Shaping a minibinder against a carrier domain

An exposed strip of greasy side chains edged with charges poses a chemical problem: a binder must cover the hydrocarbon while finding partners for the polar groups it shields from water. On this target, a carrier domain-containing protein from Actinomycetes, the site was largely helical, and the starting binder had 92 residues. All structures and changes in binding here came from computation, not measurement.

Target: MTEVMSASPAPSSAGDVTSTEQEIIRISEEVLQRDGIKPEDDLFDLGVTSLAFIRILVRIHEKFGVAFTGAELGDDASIAHLSATVDEARTA

Starting binder: MSEKEKEKEERRRRRREYLKSAKSMRALLRALAEMEVDPKFTASREDEEEAREVLRSLERLSPEYAKELIALMSDEDFDRLKLAARERIRAA

Modelled complex:
Amino acid sequence: MTEVMSASPAPSSAGDVTSTEQEIIRISEEVLQRDGIKPEDDLFDLGVTSLAFIRILVRIHEKFGVAFTGAELGDDASIAHLSATVDEARTA
Amino acid sequence: MSEKEKEKEERRRRRREYLKSAKSMRALLRALAEMEVDPKFTASREDEEEAREVLRSLERLSPEYAKELIALMSDEDFDRLKLAARERIRAA
């Protein structure tokens, strides 16, 4: 039984960065005009202003159709957490 | 819950209450433009431009989601947004 439910068997790396994480990193790097952002990085620890943070959330909403609330974010603004929130909302 | 976390939650609640009656983006802009700004507040040109960009981004959202994002802002950035809203209304 080798039924593959994956839409693509393309070689996604076991390197831990999902496609959602890659896109949120790209958005964040573009807004913040920097590189080297990793999934475990918390955007507030990178020193973003709340204006820049809002710009990132707006772009995520434009890309994925997902809206965030303060309750969903808590105090965790890491790329990985934002990505998990997006993925959970897309499967609901 | 720490005293800072309680202050943050109360601030977010008050902003939601104040903006609750704004049912359209136009009403939201007017509400922001009418709010008081801290008289000690000063802003750089770069911060003013970022706030204008954020306001334009928020105008592309539903009023409901825009209000949720506004609730996340620091007090300083919220004041910047109020000033951008005042400018937006006068330019009309």
């Amino acid at each position: 039984m080798t039924e593959v439910m994956s839409a693509s068997p393309a070689p996604s790396s076991a390197g831990d960065v999902t496609s959602t994480e890659q896109e949120i990193i790209r958005i964040s790097e573009e807004v913040l005009q920097r590189d080297g952002i990793k999934p475990e990085d918390d955007l507030f620890d990178l020193g973003v202003t709340s204006l820049a943070f809002i710009r990132i959330l707006v772009r995520i909403h434009e890309k994925f159709g997902v809206a965030f609330t303060g309750a969903e974010l808590g105090d965790d603004a890491s790329i990985a957490h934002l990505s998990a929130t997006v993925d959970e909302a897309r499967t609901a | 819950m720490s005293e800072k976390e309680k202050e943050k939650e109360e601030r977010r609640r008050r902003r939601r209450e104040y903006l609750k009656s704004a049912k359209s983006m136009r009403a939201l802009l007017r509400a922001l433009a009418e709010m008081e700004v801290d008289p000690k507040f000063t802003a750089s040109r770069e911060d003013e431009e970022e706030a204008r960009e954020v306001l334009r981004s928020l105008e592309r959202l539903s009023p409901e989601y825009a209000k949720e994002l506004i609730a996340l802002m620091s007090d300083e950035d919220f004041d910047r947004l109020k000033l951008a809203a005042r400018e937006r209304i006068r330019a009309a």

Each mutant was compared with the baseline, the best design up to that point. Mutations always refer to the binder.

The first mutant combined K8→E, E68→R and M73→K. K8 had paired with target D75, E68 had grazed target F68 through G70, and M73 had rested on target L51 and I54. The set was expected to weaken the complex greatly. No reliable pose emerged, perhaps because charge entered a greasy patch while a salt bridge became a repulsion.

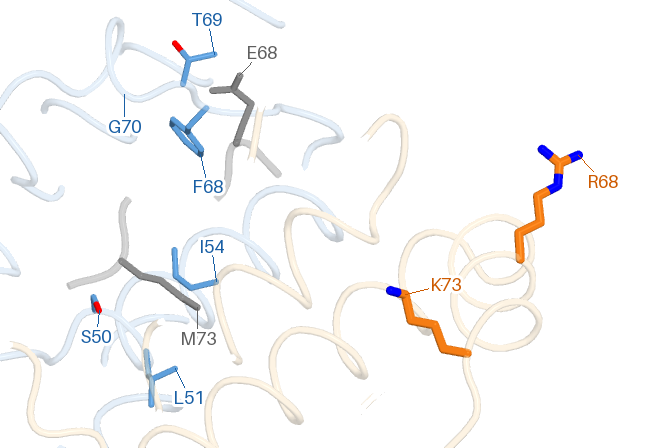
M73→K and E68→R superposed on the baseline pose near target L51, I54 and F68, with old side chains gray, new ones orange and target residues blue. The close-ups each come from a single predicted structure, whose polar contacts are dashed; the discussion ignores those that don't recur across predictions.

Next came V54→S, E68→L and M73→Y. V54 had touched target L51, I54 and R55, sharing the first two with M73; E68 was peripheral. The predicted hold was far looser. The binder had no dependable placement, and hydroxyls may have suited that nonpolar surface poorly.

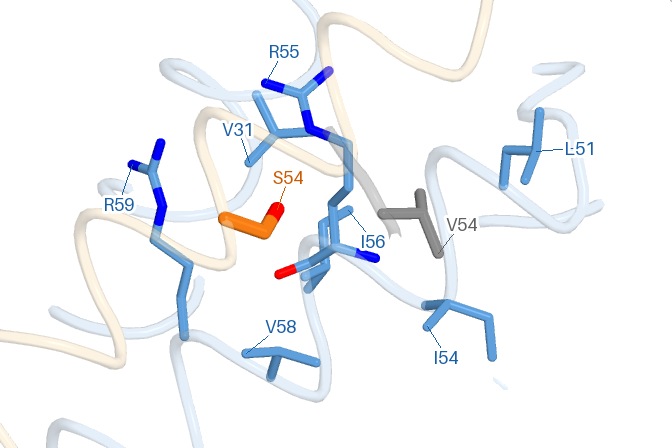
V54→S superposed on the baseline pose near target L51, I54 and R55.

Consider S57→G, Y65→F and D77→E. S57 had met target V58, Y65 had hydrogen-bonded to the target's F68 backbone, and D77 to the backbone of target S50 and L51. Together they hurt predicted binding. G57 scarcely reached V58, those backbone bonds vanished, and binder S74 released target S50. Phenylalanine lacks the needed hydroxyl, and glutamate was probably too long.

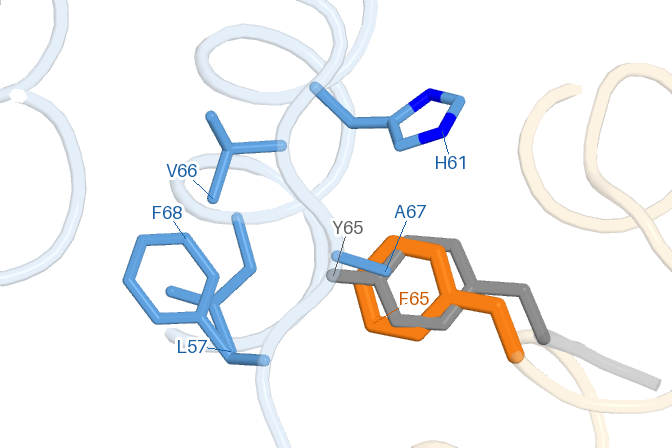
Y65→F beside target H61, A67 and F68.

V54→A and S57→A changed the residues facing target L51, I54, R55 and V58. The pair was expected to strengthen the complex and was kept. A54 retained only L51 and A57 still met V58, while binder L58 reached target I54 and binder E50 traded target R55 for T49. Small, helix-favoring alanines plausibly let the helix settle closer.

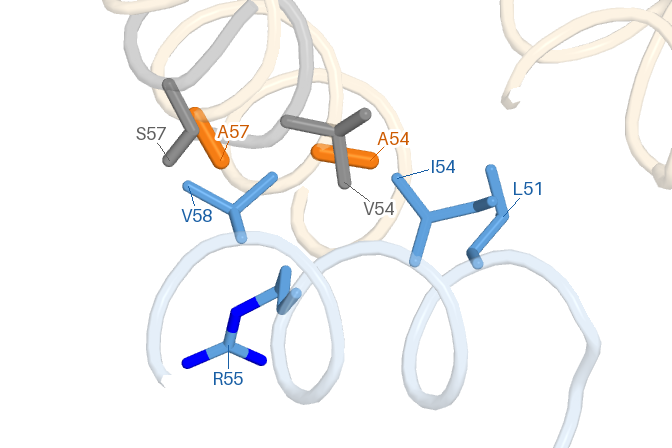
V54→A and S57→A facing target L51, I54, R55 and V58.

E53→D, L69→I and D77→E altered contacts with target R55, with I54 and L57, and with S50 and L51, respectively. The modelled grip loosened sharply, leaving no trustworthy pose. Even conservative swaps change reach and branching, which may have mattered here.

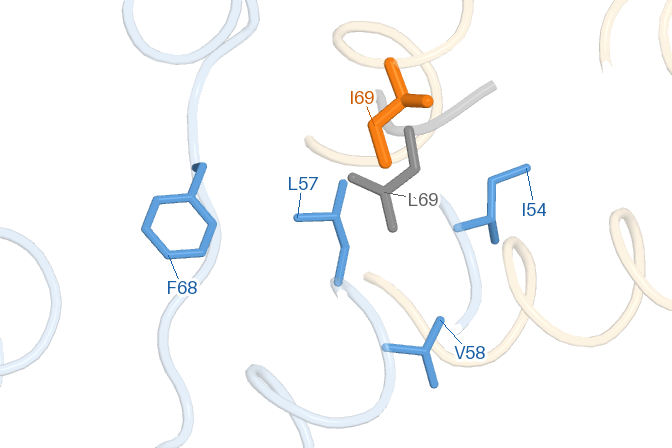
L69→I near target I54 and L57.

Take E53→D, A57→L, Y65→L and R80→S, at positions that had touched target R55, V58, H61 and L51, respectively. They badly hurt predicted binding. With no credible pose, losing the tyrosine and crowding position 57 were only suspects.

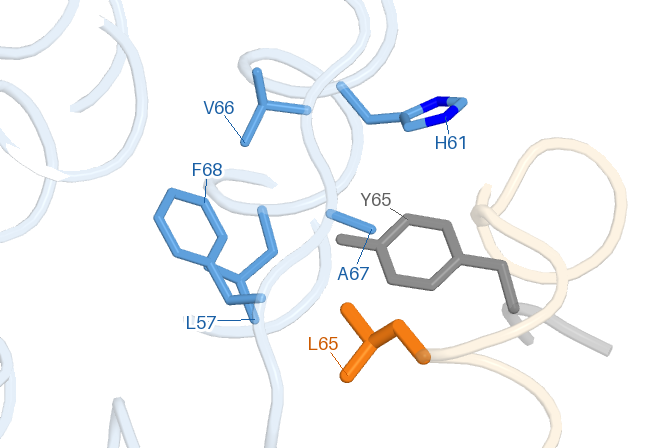
Y65→L near target H61, A67 and F68.

Another mutant carried E5→A, E53→L and L72→M. E5 had sat near the like-charged target D75, E53 against target R55, and L72 loosely by target L57, G70 and L73. The complex was expected to stay about as strong, so the baseline stood. L53 kept R55 and M72 reached L73, but neither this nor removing the repulsion brought an evident net gain.

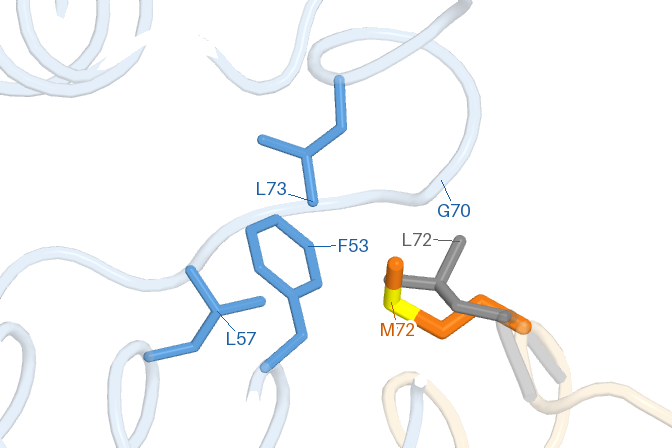
L72→M near target L57, G70 and L73.

E53→L then returned with M73→L, R80→Y and R90→A. E53 had leaned on target R55, M73 on L51 and I54, and R80 on L51; R90 had no lasting contact. The computed hold tightened, and all four were adopted. Binder L73 added target S50, L53 kept R55, Y80 only brushed L51, and A54 gained target I54 and R55. Leucine may have filled the patch more snugly than methionine, though no mutation was tested alone.

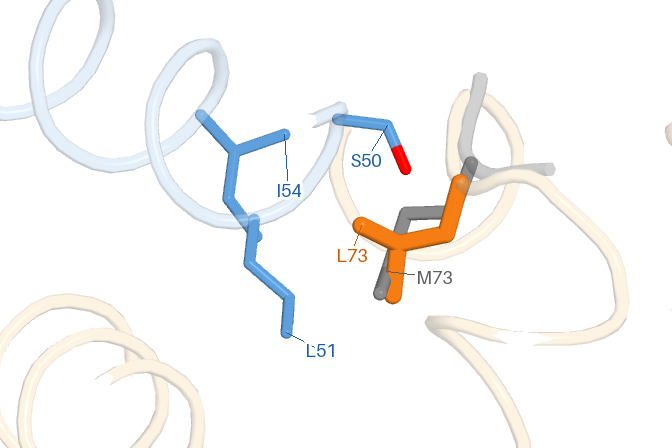
M73→L beside target S50, L51 and I54.

Now consider A31→R, L72→M and A92→Q. Only L72 had been near the target, skimming its S50, L57, G70 and L73. The trio helped predicted binding and joined the baseline. M72 lay against target T69 and L73, while the other two stayed clear. Methionine's reach was a plausible cause, although the earlier mutant containing it had not improved.

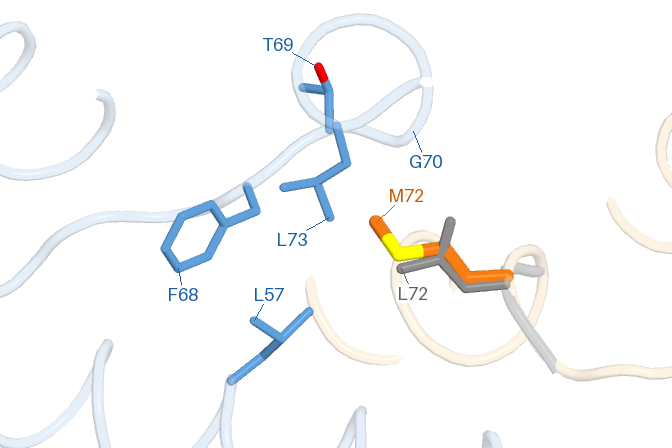
L72→M beside target T69 and L73.

D47→E, A57→R and L69→R replaced a residue grazing target T49 and L51, one on target V58, and one on target I54 and L57. They were expected to weaken the complex severely. E47 met T49, R57 paired with target E62 but approached the positive R59, and R69 bonded to the target's F68 backbone. Binder A54 and L58 both lost I54, suggesting that new polar bonds could not repay disrupted packing and a charge on a greasy surface.

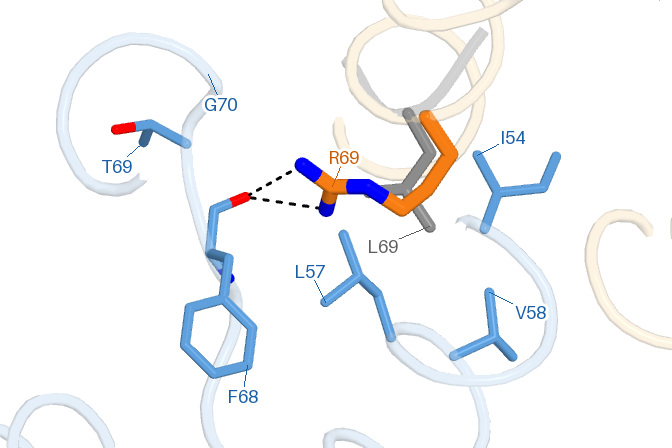
L69→R among target I54, L57, V58 and F68.

R60→W, Y65→M and D77→I removed a salt bridge to target E62 and hydrogen bonds to target F68, S50 and L51. The predicted grip was much looser. No pose was convincing, probably because none of the replacements could reproduce those polar links.

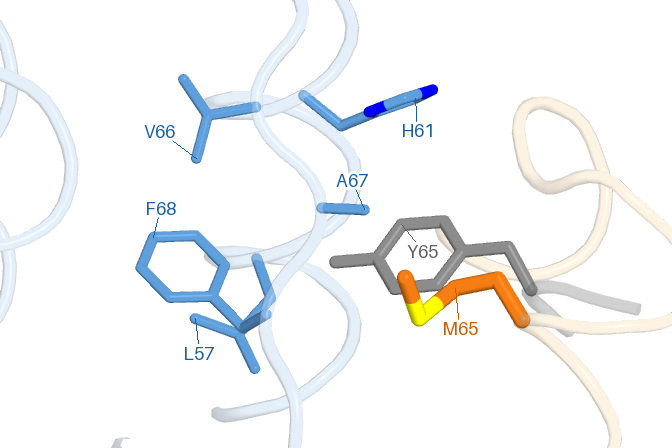
Y65→M superposed on the baseline pose near target H61, A67 and F68.

Take A54→I, Y65→Q, M72→N and D77→N. These positions had covered target I54, H61, T69 and S50, respectively, among others. Predicted binding suffered greatly. The binder shifted pose, I54 hardly touched the target, and the three amides made no lasting contact. Hydrogen-bonding ability apparently could not substitute for shape and charge.

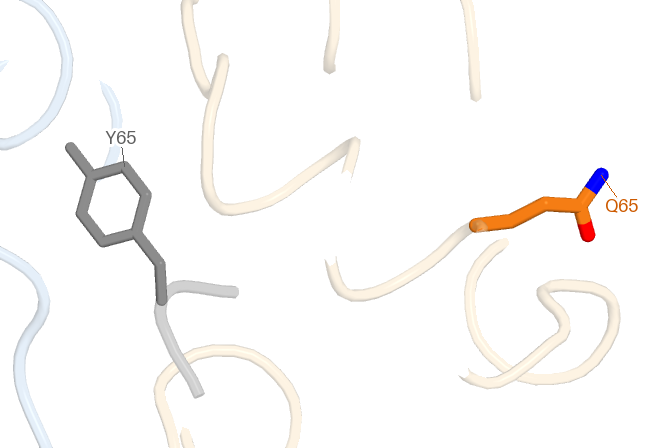
Y65→Q with the old binder superposed on the new pose, and no target residue near enough to draw.

E50→I and A51→L came next. E50 had hydrogen-bonded to target T49, and both residues had touched target L51. The pair was expected to leave the complex far weaker. I50 lost the bond and merely skimmed target L51 and R55, while the new leucine kept its contact. This edge probably needed a polar partner, though added bulk may also have interfered.

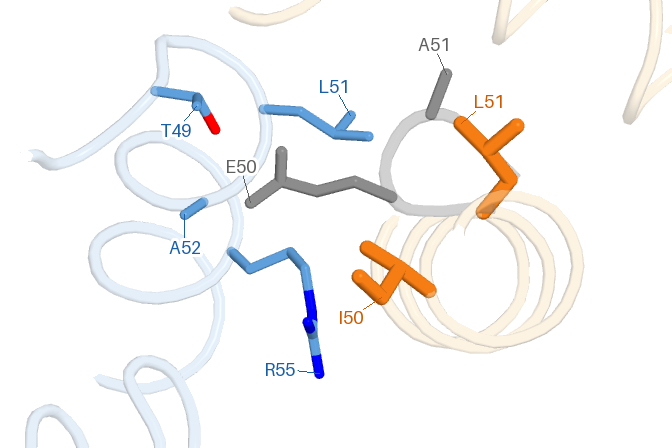
E50→I and A51→L near target T49, L51, A52 and R55.

L58→F, L69→I and S74→N changed two leucines lying on target I54 and a serine whose backbone bonded to target S50. The computed hold slackened greatly, with no settled pose. Reshaping both leucines may have spoiled the fit around I54.

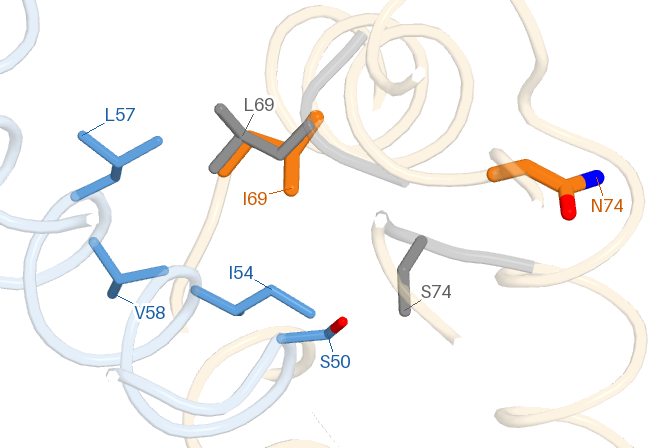
L69→I and S74→N near target S50, I54 and L57.

Consider L53→F, L58→F and E68→D. L53 had touched target R55, L58 target I54, and E68 target T69 and the G70 backbone. The set did heavy damage to predicted binding. Both rings kept their partners and F58 added target V58, but D68 fell out of reach and binder A54 lost target L51 and I54. The rings may have propped the helix away.

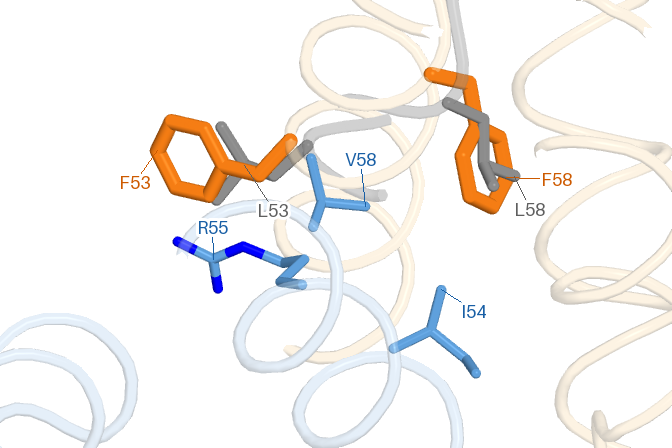
L58→F and L53→F against target I54, R55 and V58.

A54→V, A57→S, M72→L and L73→M restored starting residues at positions spanning target S50 to V58, plus T69 and L73. The complex was expected to weaken markedly. Binder L72 moved to target I54, M73 kept only I54, E50 lost target T49, and L58 lost I54. This supported the earlier substitutions as a group.

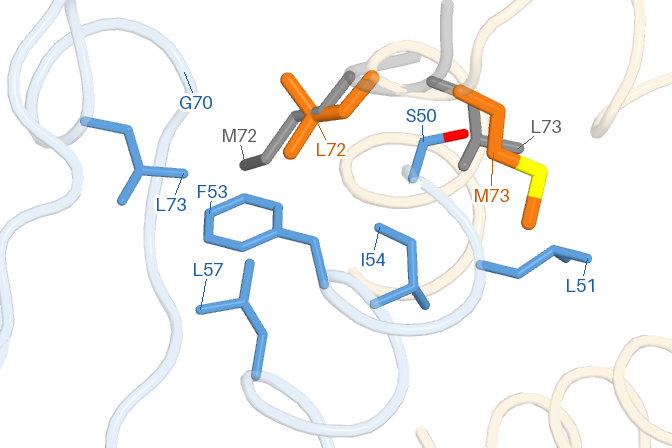
M72→L and L73→M near target S50, L51, I54 and L73.

Y18→R, M25→S, Y80→I and R88→Y involved just one residue at the interface, Y80, which had brushed target L51. The predicted hold tightened, and all four were kept. Binder I80 and L81 now pressed on L51 and M72 gained target G70, although A51 and A54 left L51 and A54 also lost target I54. Isoleucine may have fitted better than the ring, but the other mutations could have acted through the fold.

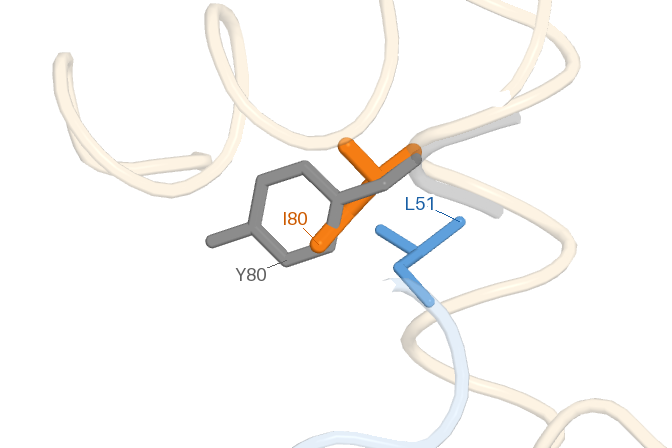
Y80→I beside target L51.

That mutant was the best overall, predicted to bind far better than the start, with a confidently modelled interface. It carried Y18→R, M25→S, A31→R, E53→L, V54→A, S57→A, L72→M, M73→L, Y80→I, R88→Y, R90→A and A92→Q.

Final binder: MSEKEKEKEERRRRRRERLKSAKSSRALLRRLAEMEVDPKFTASREDEEEARLALRALERLSPEYAKELIAMLSDEDFDILKLAAREYIAAQ

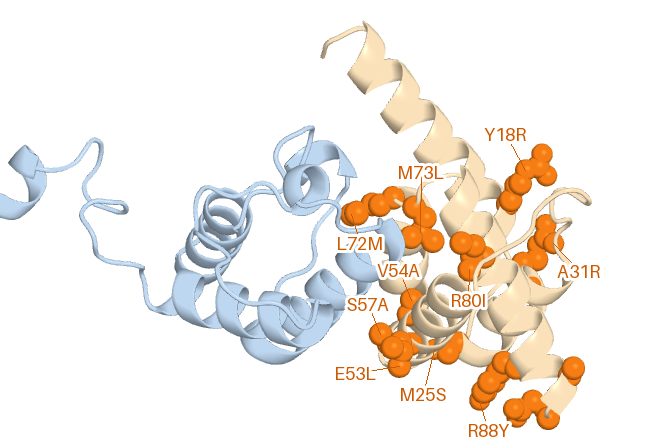
The final complex, with the target pale blue, the binder pale orange and side chains differing from the start as orange spheres.

The predictions favored aliphatic cover for target L51, I54 and L57, supplied by binder L58, L69, L73, I80 and L81, with flexible M72 reaching toward target T69 and L73. They favored small alanines at binder 54 and 57, opposite target R55 and V58. Around this core they preserved precise polar partners: Y65 for the target's F68 backbone, D77 and S74 at target S50, E50 for target T49, and salt bridges from R60 and K8 to target E62 and D75.

Since mutations always came in groups, each preference remained an inference. The patterns to avoid, by these predictions, were charges on the greasy strip, extra bulk at binder 54, 57 and 58, and replacements for Y65 or D77, however similar they looked.